The target is the L-fucose operon activator of Enterobacterales, possibly just one domain of it. Its binding site is largely helical, with neighboring loops and strands, and sets aromatic side chains among many arginines and lysines.

Target sequence: MMKNERMRQILALLEEQEAGSVADLAKQFQVSKETLRRDLRQLQAQGKLLRQHGKATLIQRDVTEAATAFSDRSKSHTQRKRELVEQALAWLSPGMTLALDASSTCWHLAKRLPNSEMTVVTNSFRICYEVEKKTRITLICCGGWLDRKSASYRHDLPLALLKDLDLDLFIFSCDGIDNEGNIWDSGGHNAPLKQLMLKRAAQSLLLIDKSKMGRKSVVTLGHIDAVTTVIKG

The starting design is a three-helix minibinder of 72 residues: GDEELFEMMDELMEHYDEVVKALAAADPSEMTPRQLELWIEMGRLVAAEDDIPSEDEYEDRFASLLLEFMNA

Here is the predicted structure of the unmutated complex.
């Protein structure tokens, strides 16, 4: 069997069965395992398959899909957050007490806060790290048990500190807003704290990516009618 | 330590759009087998971004894959 014909037939077979062991393929094509490994190395070098743990798996479709995904998404993630943050900055006033949730969007906002007299309240380790650099800002960390995976603090009980604070503005994000106006979020320790901040703040600002409209998640935080303004990016 | 890891992930995510553009331009034939596996996995994650409701989960998964890719 011609080398080029054998290599085409290897790819055709793998397209039908998605994967094959080196031993089975060598038997089927009646070549030594060494000859088959050489063919598979050449096909892998061409980006057509991957060899792992004694088997070969086609990846040509995976390569095409990955390249397409990167190209389609190349303009949007950080730009969308920057646009949301820019609009949110217009809501800040000197001397206010600002509550920020532990979202990545609020983390980007924290990086751009002016170094001016204001109070920032958050349970986010990342936001605390950013705000610590801004020495004119009074930082209140809603501490407790640090969850290293989310880089945020969890609480078993409402913080007494929040009872004594006049929260002027709460800025947060969510996992989705469904068609009935319910605000959905992930479960876990952040949801009760966000619910409390939403209830206690004089004003609230929800920052959301347009792709999350019409979506549900694990728990609800409330209804959009309870939010002062929703900013969509 | 953990602080250095957060700073590296933070810096990578600040340049997310530029990184995705570079991944789109990358030549798969120049990657090691491990790099190619990670590159494909990142592509699957990027394609599924809208299906991952938690922004933090998405970014942590992407940054982790990217750091491993850069070290492979």
């Amino acid at each position: 069997m011609m080398k080029n014909e054998r290599m085409r037939q290897i790819l055709a077979l793998l397209e039908e069965q998605e994967a094959g062991s080196v031993a089975d393929l060598a038997k089927q094509f009646q070549v030594s395992k060494e000859t088959l490994r050489r063919d598979l190395r050449q096909l892998q070098a061409q980006g057509k398959l991957l060899r792992q743990h004694g088997k070969a798996t086609l990846i040509q479709r995976d390569v095409t899909e990955a390249a397409t995904a990167f190209s389609d998404r190349s303009k949007s993630h950080t730009q969308r957050k920057r646009e949301l943050v820019e609009q949110a900055l217009a809501w800040l006033s000197p001397g206010m007490t600002l509550a920020l949730d532990a979202s990545s969007t609020c983390w980007h906002l924290a990086k751009r806060l002016p170094n001016s007299e204001m109070t920032v309240v958050t349970n986010s380790f990342r936001i605390c790290y950013e705000v610590e650099k801004k020495t004119r800002i009074t930082l209140i960390c809603c501490g407790g048990w640090l969850d290293r995976k989310s880089a945020s603090y969890r609480h078993d009980l409402p913080l007494a500190l929040l009872k004594d604070l006049d929260l002027d503005l709460f800025i947060f994000s969510c996992d989705g807003i469904d068609n009935e106006g319910n605000i959905w979020d992930s479960g876990g320790h952040n949801a009760p704290l966000k619910q409390l901040m939403l209830k206690r703040a004089a004003q609230s600002l929800l920052l959301i990516d347009k792709s999350k409209m019409g979506r549900k998640s694990v728990v609800t935080l409330g209804h959009i009618d309870a939010v002062t303004t929703v900013i969509k990016g | 330590g953990d602080e250095e890891l957060f700073e590296m992930m933070d810096e990578l995510m600040e340049h997310y759009d530029e990184v995705v553009k570079a991944l789109a331009a990358a030549d798969p034939s120049e990657m090691t087998p491990r790099q190619l596996e990670l590159w494909i996995e990142m592509g699957r994650l990027v394609a599924a971004e809208d299906d991952i409701p938690s922004e933090d989960e998405y970014e942590d998964r992407f940054a982790s894959l990217l750091l491993e890719f850069m070290n492979a």

All structures and outcomes here are model predictions, untested by experiment. Every edit is to the binder and is made on the working design, the best one so far.

## Design 1

Q: What comes of glutamate in place of Asp10 and leucine in place of Val20, both in helix 1?

A: The pair is disfavored by the calculation. Originally, Asp10 lies against target Trp107, and Val20 against target Phe70 and Ser74. The edited binder cannot be placed reliably, so contacts offer no explanation.

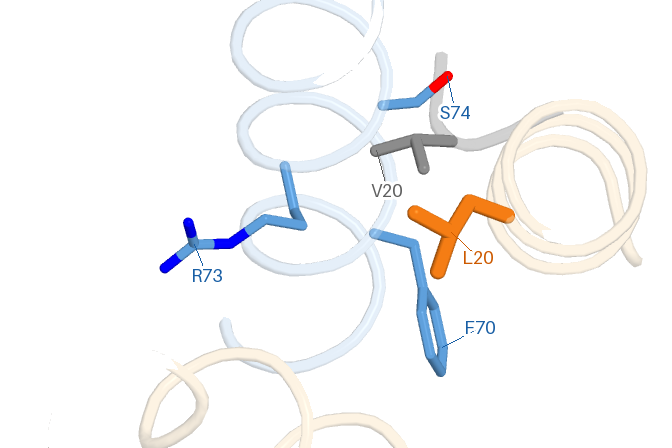
Leucine in place of Val20 beside target Phe70, Arg73 and Ser74, with the old side chain gray, the new orange and target residues blue. In every panel, a dashed line is a polar contact in that particular model; the description keeps to bonds found in a majority of the models.

## Design 2

Q: How does tryptophan in place of Met42, in helix 2, fare?

A: It is predicted to destabilize the complex. Either side chain meets target Phe70, but binder Glu59 loses its hydrogen bond to target His77. Flexible methionine may fit here more easily than a bulky, rigid ring.

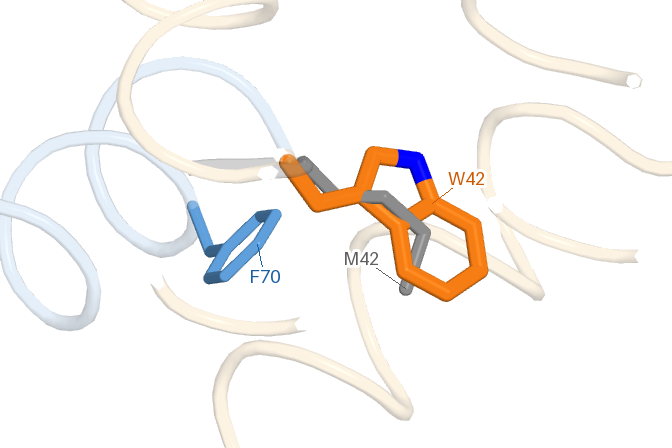
Tryptophan in place of Met42, beside target Phe70.

## Design 3

Q: What about methionine in place of Glu49 in helix 2, with phenylalanine in place of Glu55 in helix 3?

A: This comes out behind in the prediction. Glu49 forms salt bridges with target Arg73 and Arg80, and Glu55 with target Lys81. Nonpolar replacements cannot pair with those charges, a plausible cost, though the new arrangement is uncertain.

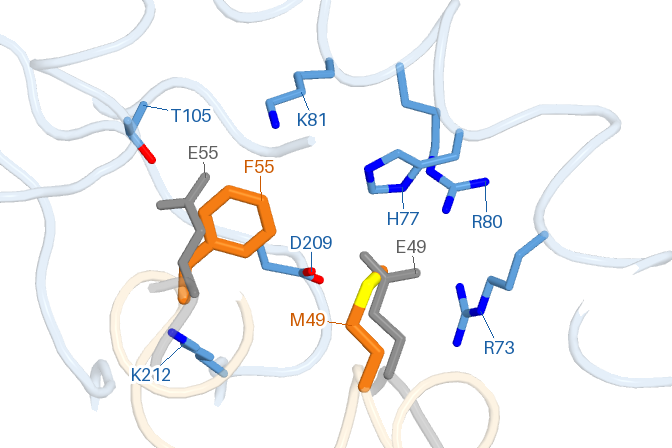
Methionine in place of Glu49 and phenylalanine in place of Glu55, near target Arg73, Arg80 and Lys81.

## Design 4

Q: What if glutamate in place of Asp10 accompanies aspartate in place of Ile40, in helix 2?

A: Affinity is expected to fall sharply. Ile40 rests on target Ile59 and Asp62, where aspartate might sacrifice nonpolar contact and bring like charges together. No dependable structure emerges, and neither edit is isolated.

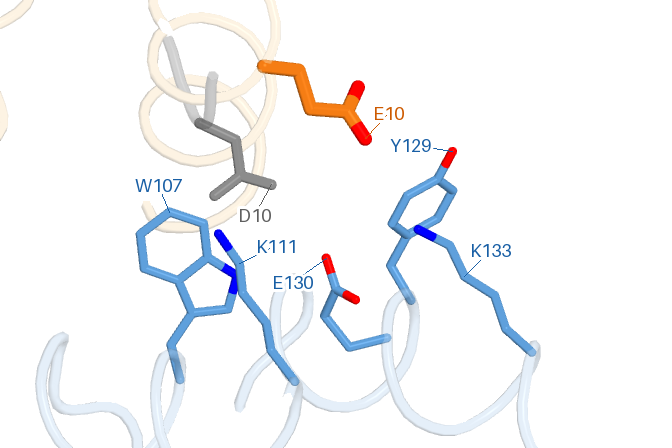
Glutamate in place of Asp10, overlaid on the earlier pose near target Trp107 and Lys111.

## Design 5

Q: What follows from valine in place of Asp10 and methionine in place of Leu23, in helix 1?

A: The prediction is essentially unchanged, and neither edit is kept. Position 10 trades target Trp107 for Arg126, while methionine preserves leucine's nonpolar contact with target Phe70.

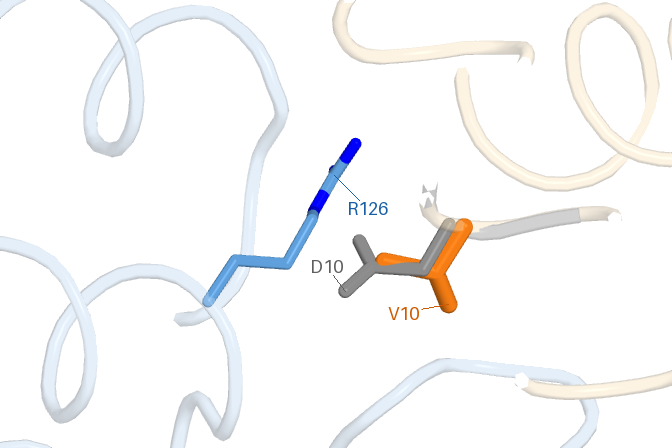
Valine in place of Asp10 near target Arg126, with the old binder overlaid on the new pose.

## Design 6

Q: What does tyrosine in place of Asp56 do in helix 3?

A: It comes out about level in the calculation, so Asp56 stays. A salt bridge to target Arg126 and a hydrogen bond to Ser104's backbone disappear. Tyrosine instead lies against target Arg126 and Lys149 through Ala151, and bonds to Arg148's backbone, perhaps an even exchange.

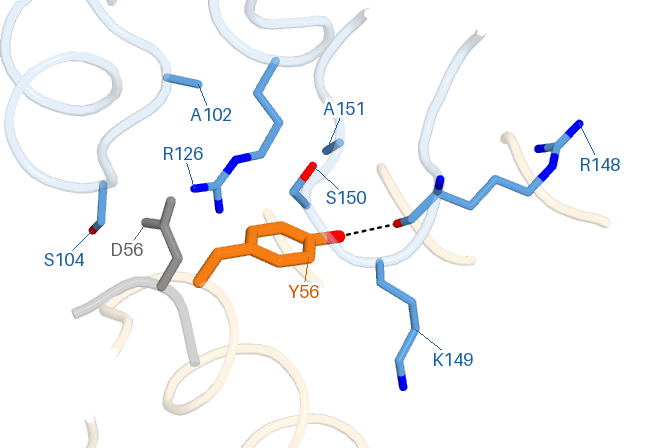
Tyrosine in place of Asp56, among target Ser104, Arg126 and Arg148 through Ala151.

## Design 7

Q: How does histidine in place of Tyr16, in helix 1, compare?

A: The modelled interface improves, and His16 enters the working design. Both rings touch target His77. Elsewhere, binder Ile40 gains target Leu50 while other contacts lapse. The smaller ring may fit more comfortably, but the contacts do not settle why.

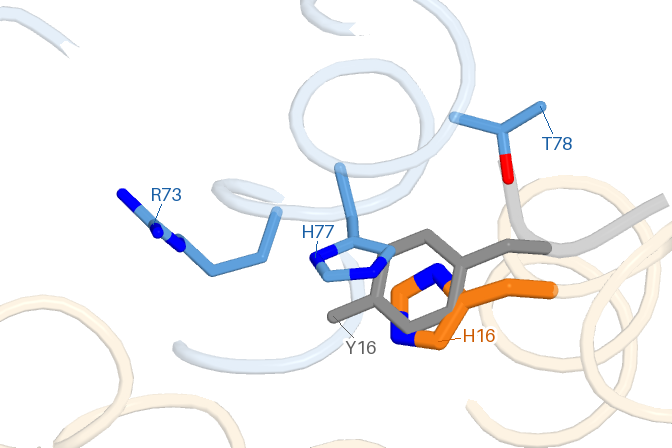
Histidine in place of Tyr16, near target Arg73, His77 and Thr78.

## Design 8

Q: What happens with leucine in place of Val20 and arginine in place of neighboring Lys21?

A: Together they are expected to reduce affinity. Leucine adds target Arg73 to valine's contacts, while arginine, like lysine, only grazes target Ser74. Binder Asp17 loses a hydrogen bond to the backbone of target Gln79, though the cause remains unclear.

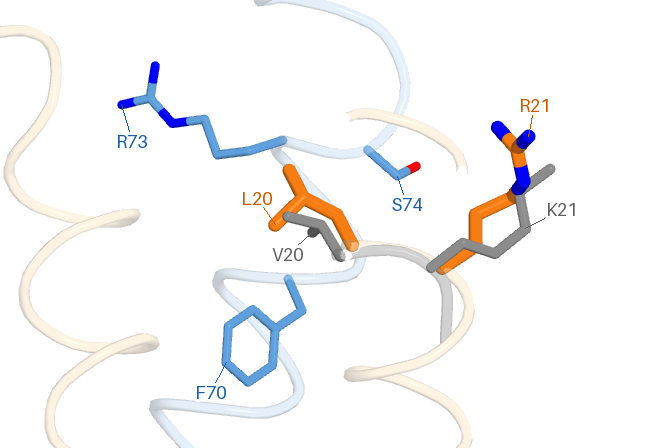
Leucine in place of Val20 and arginine in place of Lys21, near target Phe70, Arg73 and Ser74.

## Design 9

Q: What about glutamate in place of Met13 in helix 1, with glycine in place of Glu59 in helix 3?

A: The modelled interface deteriorates. Position 13, previously scarcely engaged, gains a salt bridge to target Arg126, but glycine gives up hydrogen bonds to target His77 and Ser104. That loss, and glycine's tendency to loosen helices, may outweigh the gain.

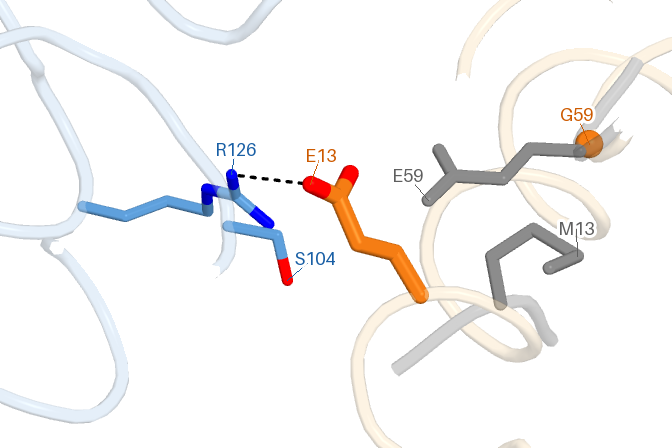
Glutamate in place of Met13 and glycine in place of Glu59 near target Ser104 and Arg126, with the old binder overlaid on the new pose.

## Design 10

Q: How do aspartate in place of Val20 and tyrosine in place of Glu59 fare?

A: The calculation disfavors them. Position 20 loses target Phe70, whose ring probably prefers a nonpolar neighbor. Tyrosine here merely brushes target Arg73 and replaces none of glutamate's hydrogen bonds.

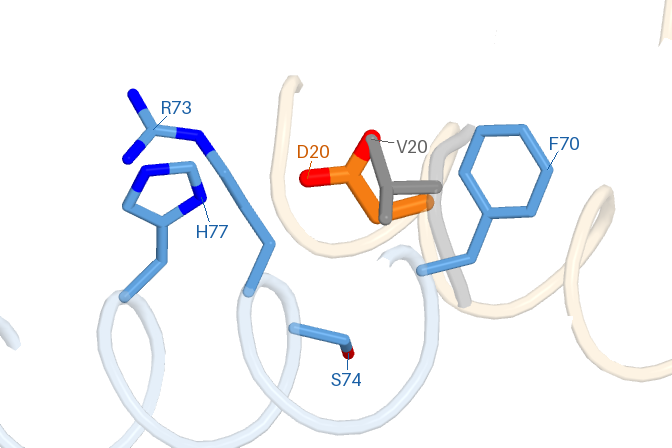
Aspartate in place of Val20 near target Phe70, Arg73 and Ser74, with the old binder overlaid on the new pose.

## Design 11

Q: What comes of isoleucine in place of Phe6 and leucine in place of Asp17, in helix 1?

A: They are predicted to destabilize the complex greatly. Phe6 nestles against target Phe125, Arg126 and Ala151, while Asp17 hydrogen-bonds to the target backbone from His77 to Gln79. Leucine's side chain cannot make such bonds, but without a trustworthy new structure, either edit could be responsible.

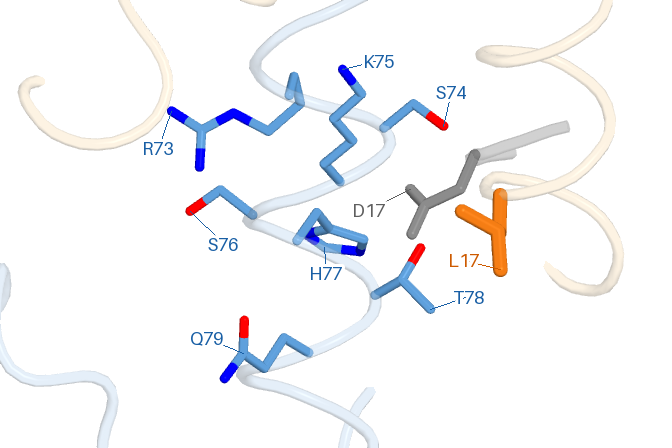
Leucine in place of Asp17, beside target Arg73 through Gln79.

## Design 12

Q: And lysine in place of Glu41 with leucine in place of Val46, in helix 2?

A: This design falls behind in the prediction. Position 41 hardly engages the target either way. Leucine keeps target Phe70 but loses Arg73, suggesting that compact valine may fit better.

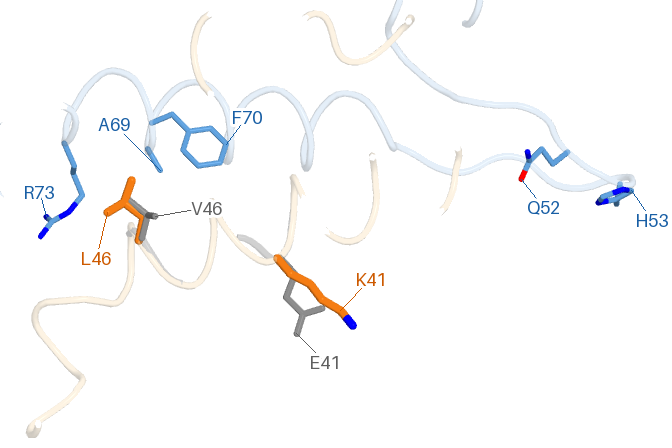
Lysine in place of Glu41 and leucine in place of Val46, with target Gln52, His53, Phe70 and Arg73.

## Design 13

Q: What follows from asparagine in place of Asp10 and tyrosine in place of Lys21?

A: The pair is expected to enhance affinity, and both join the working design. Asparagine sheds a charge while staying against target Trp107. Tyrosine lies against target Arg73, which may welcome an aromatic ring more than a positive lysine. The credit cannot be divided.

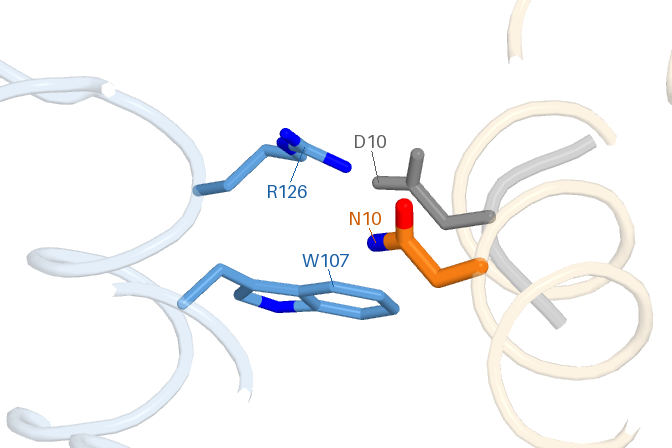
Asparagine in place of Asp10, near target Trp107 and Arg126.

## Design 14

Q: What happens now with leucine in place of Val20 and arginine in place of Tyr21?

A: The calculation strongly disfavors this combination. Leucine extends from target Phe70 to Arg73 and Ser74. Arginine bonds to the backbone of target Ser74 but forfeits tyrosine's contact with Arg73. Exchanging that ring for a like charge may be costly.

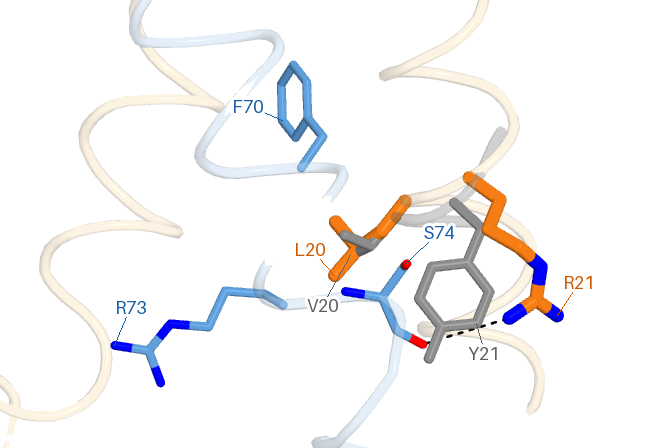
Leucine in place of Val20 and arginine in place of Tyr21, near target Phe70, Arg73 and Ser74.

## Design 15

Q: What about leucine in place of Val20 with tyrosine in place of Glu59?

A: These edits are predicted to stabilize the complex, and both carry forward. Leucine again spans target Phe70, Arg73 and Ser74, while tyrosine keeps a hydrogen bond to target His77, though not Ser104. Binder Asn10 gains a hydrogen bond to target Arg126. Both edits appear earlier in disfavored pairs, so their value seems to depend on their company.

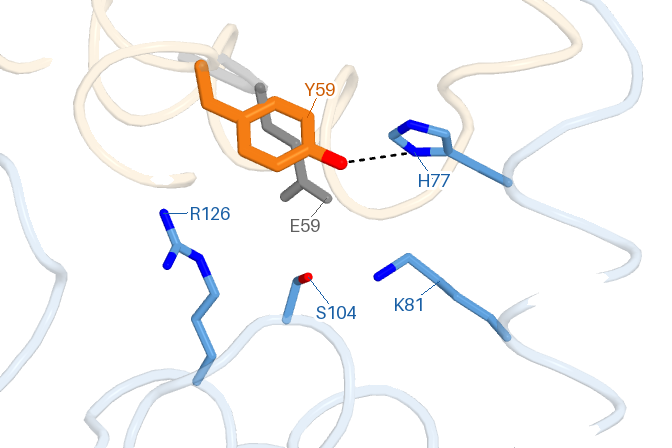
Tyrosine in place of Glu59, near target His77, Lys81, Ser104 and Arg126.

## Design 16

Q: How do tyrosine in place of Leu20 and alanine in place of Val46 compare?

A: The modelled interface deteriorates. Tyrosine reaches the same target residues as leucine, whereas alanine no longer nestles against target Ala69 and Arg73, despite keeping its backbone hydrogen bond. Alanine may be too small for this space.

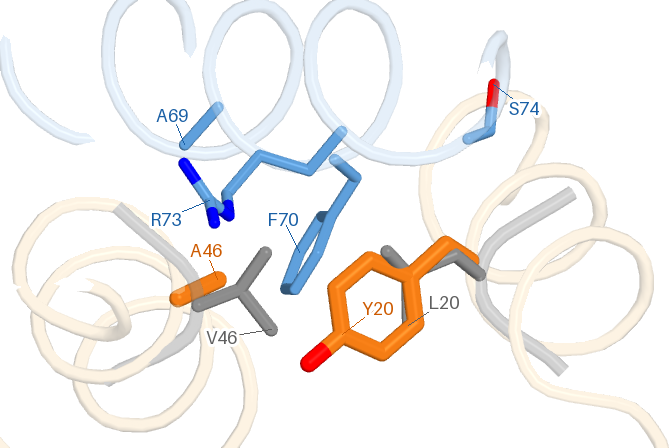
Tyrosine in place of Leu20 and alanine in place of Val46, near target Ala69, Phe70, Arg73 and Ser74.

## Design 17

Q: What does glycine in place of Asp50 do in helix 2?

A: It comes out far behind in the prediction. The backbone hydrogen bond to target Arg215 survives, but the salt bridge to target Arg73 and hydrogen bond to Ser211 vanish. These apparently outweigh any repulsion from nearby target Asp209, and glycine's flexibility may add to the cost.

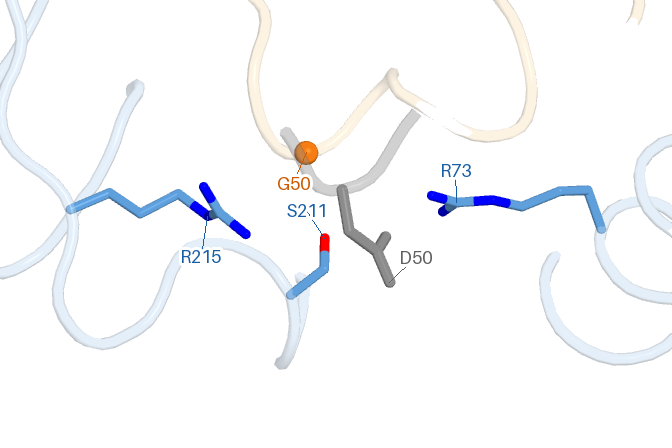
Glycine in place of Asp50, near target Arg73, Ser211 and Arg215.

## Design 18

Q: What comes of valine in place of Glu14 and leucine in place of Ala24, in helix 1?

A: They are expected to reduce affinity greatly. Valine retains target Trp107 but loses the salt bridge to Lys111, while position 24 trades target Phe70 for Ala67. Lost charge pairing, crowding by leucine, or both could be responsible.

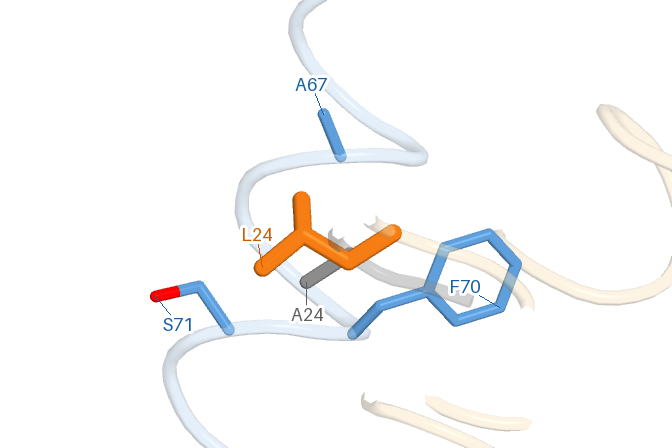
Leucine in place of Ala24, near target Ala67, Phe70 and Ser71.

## What the target wants

Design 15 is the best overall, far ahead of the start in the prediction and with a confidently modelled interface. It carries Asn10, His16, Leu20, Tyr21 and Tyr59.

Final sequence: GDEELFEMMNELMEHHDEVLYALAAADPSEMTPRQLELWIEMGRLVAAEDDIPSEDEYYDRFASLLLEFMNA

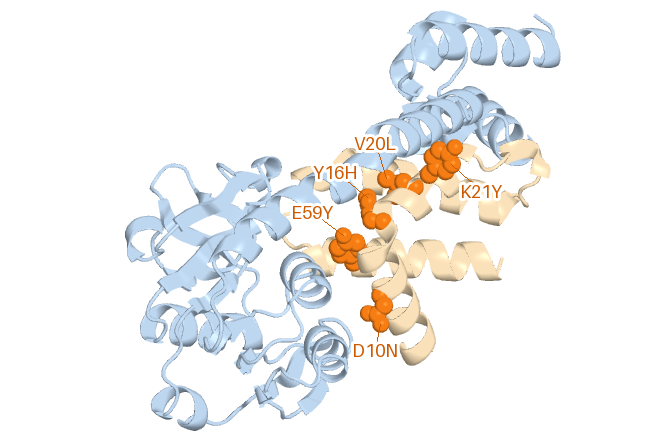
The whole final complex, with the target pale blue, the binder pale orange and side chains that differ from the start as orange spheres.

The predictions favor a nonpolar cluster around target Phe70, supplied by binder Leu20, Leu23, Ala24, Trp39, Met42 and Val46. Size seems to matter: tryptophan at 42 is disfavored alone, as are pairs that enlarge position 24 or resize 46.

Around this cluster, they favor complementary polar groups. Binder Glu49 and Asp50 pair with target Arg73, binder Glu14 pairs with target Lys111, and binder Asp17 holds the target backbone. Target His77 receives hydrogen bonds from the polar rings of binder His16 and Tyr59. Binder Asn10 and Tyr21 are supported only as a pair, as are Leu20 and Tyr59.

The calculations argue against glycine at binder position 50. Less directly, paired edits warn against nonpolar replacements at 14, 17, 49 and 55, aspartate at 20 or 40, arginine at 21 and glycine at 59.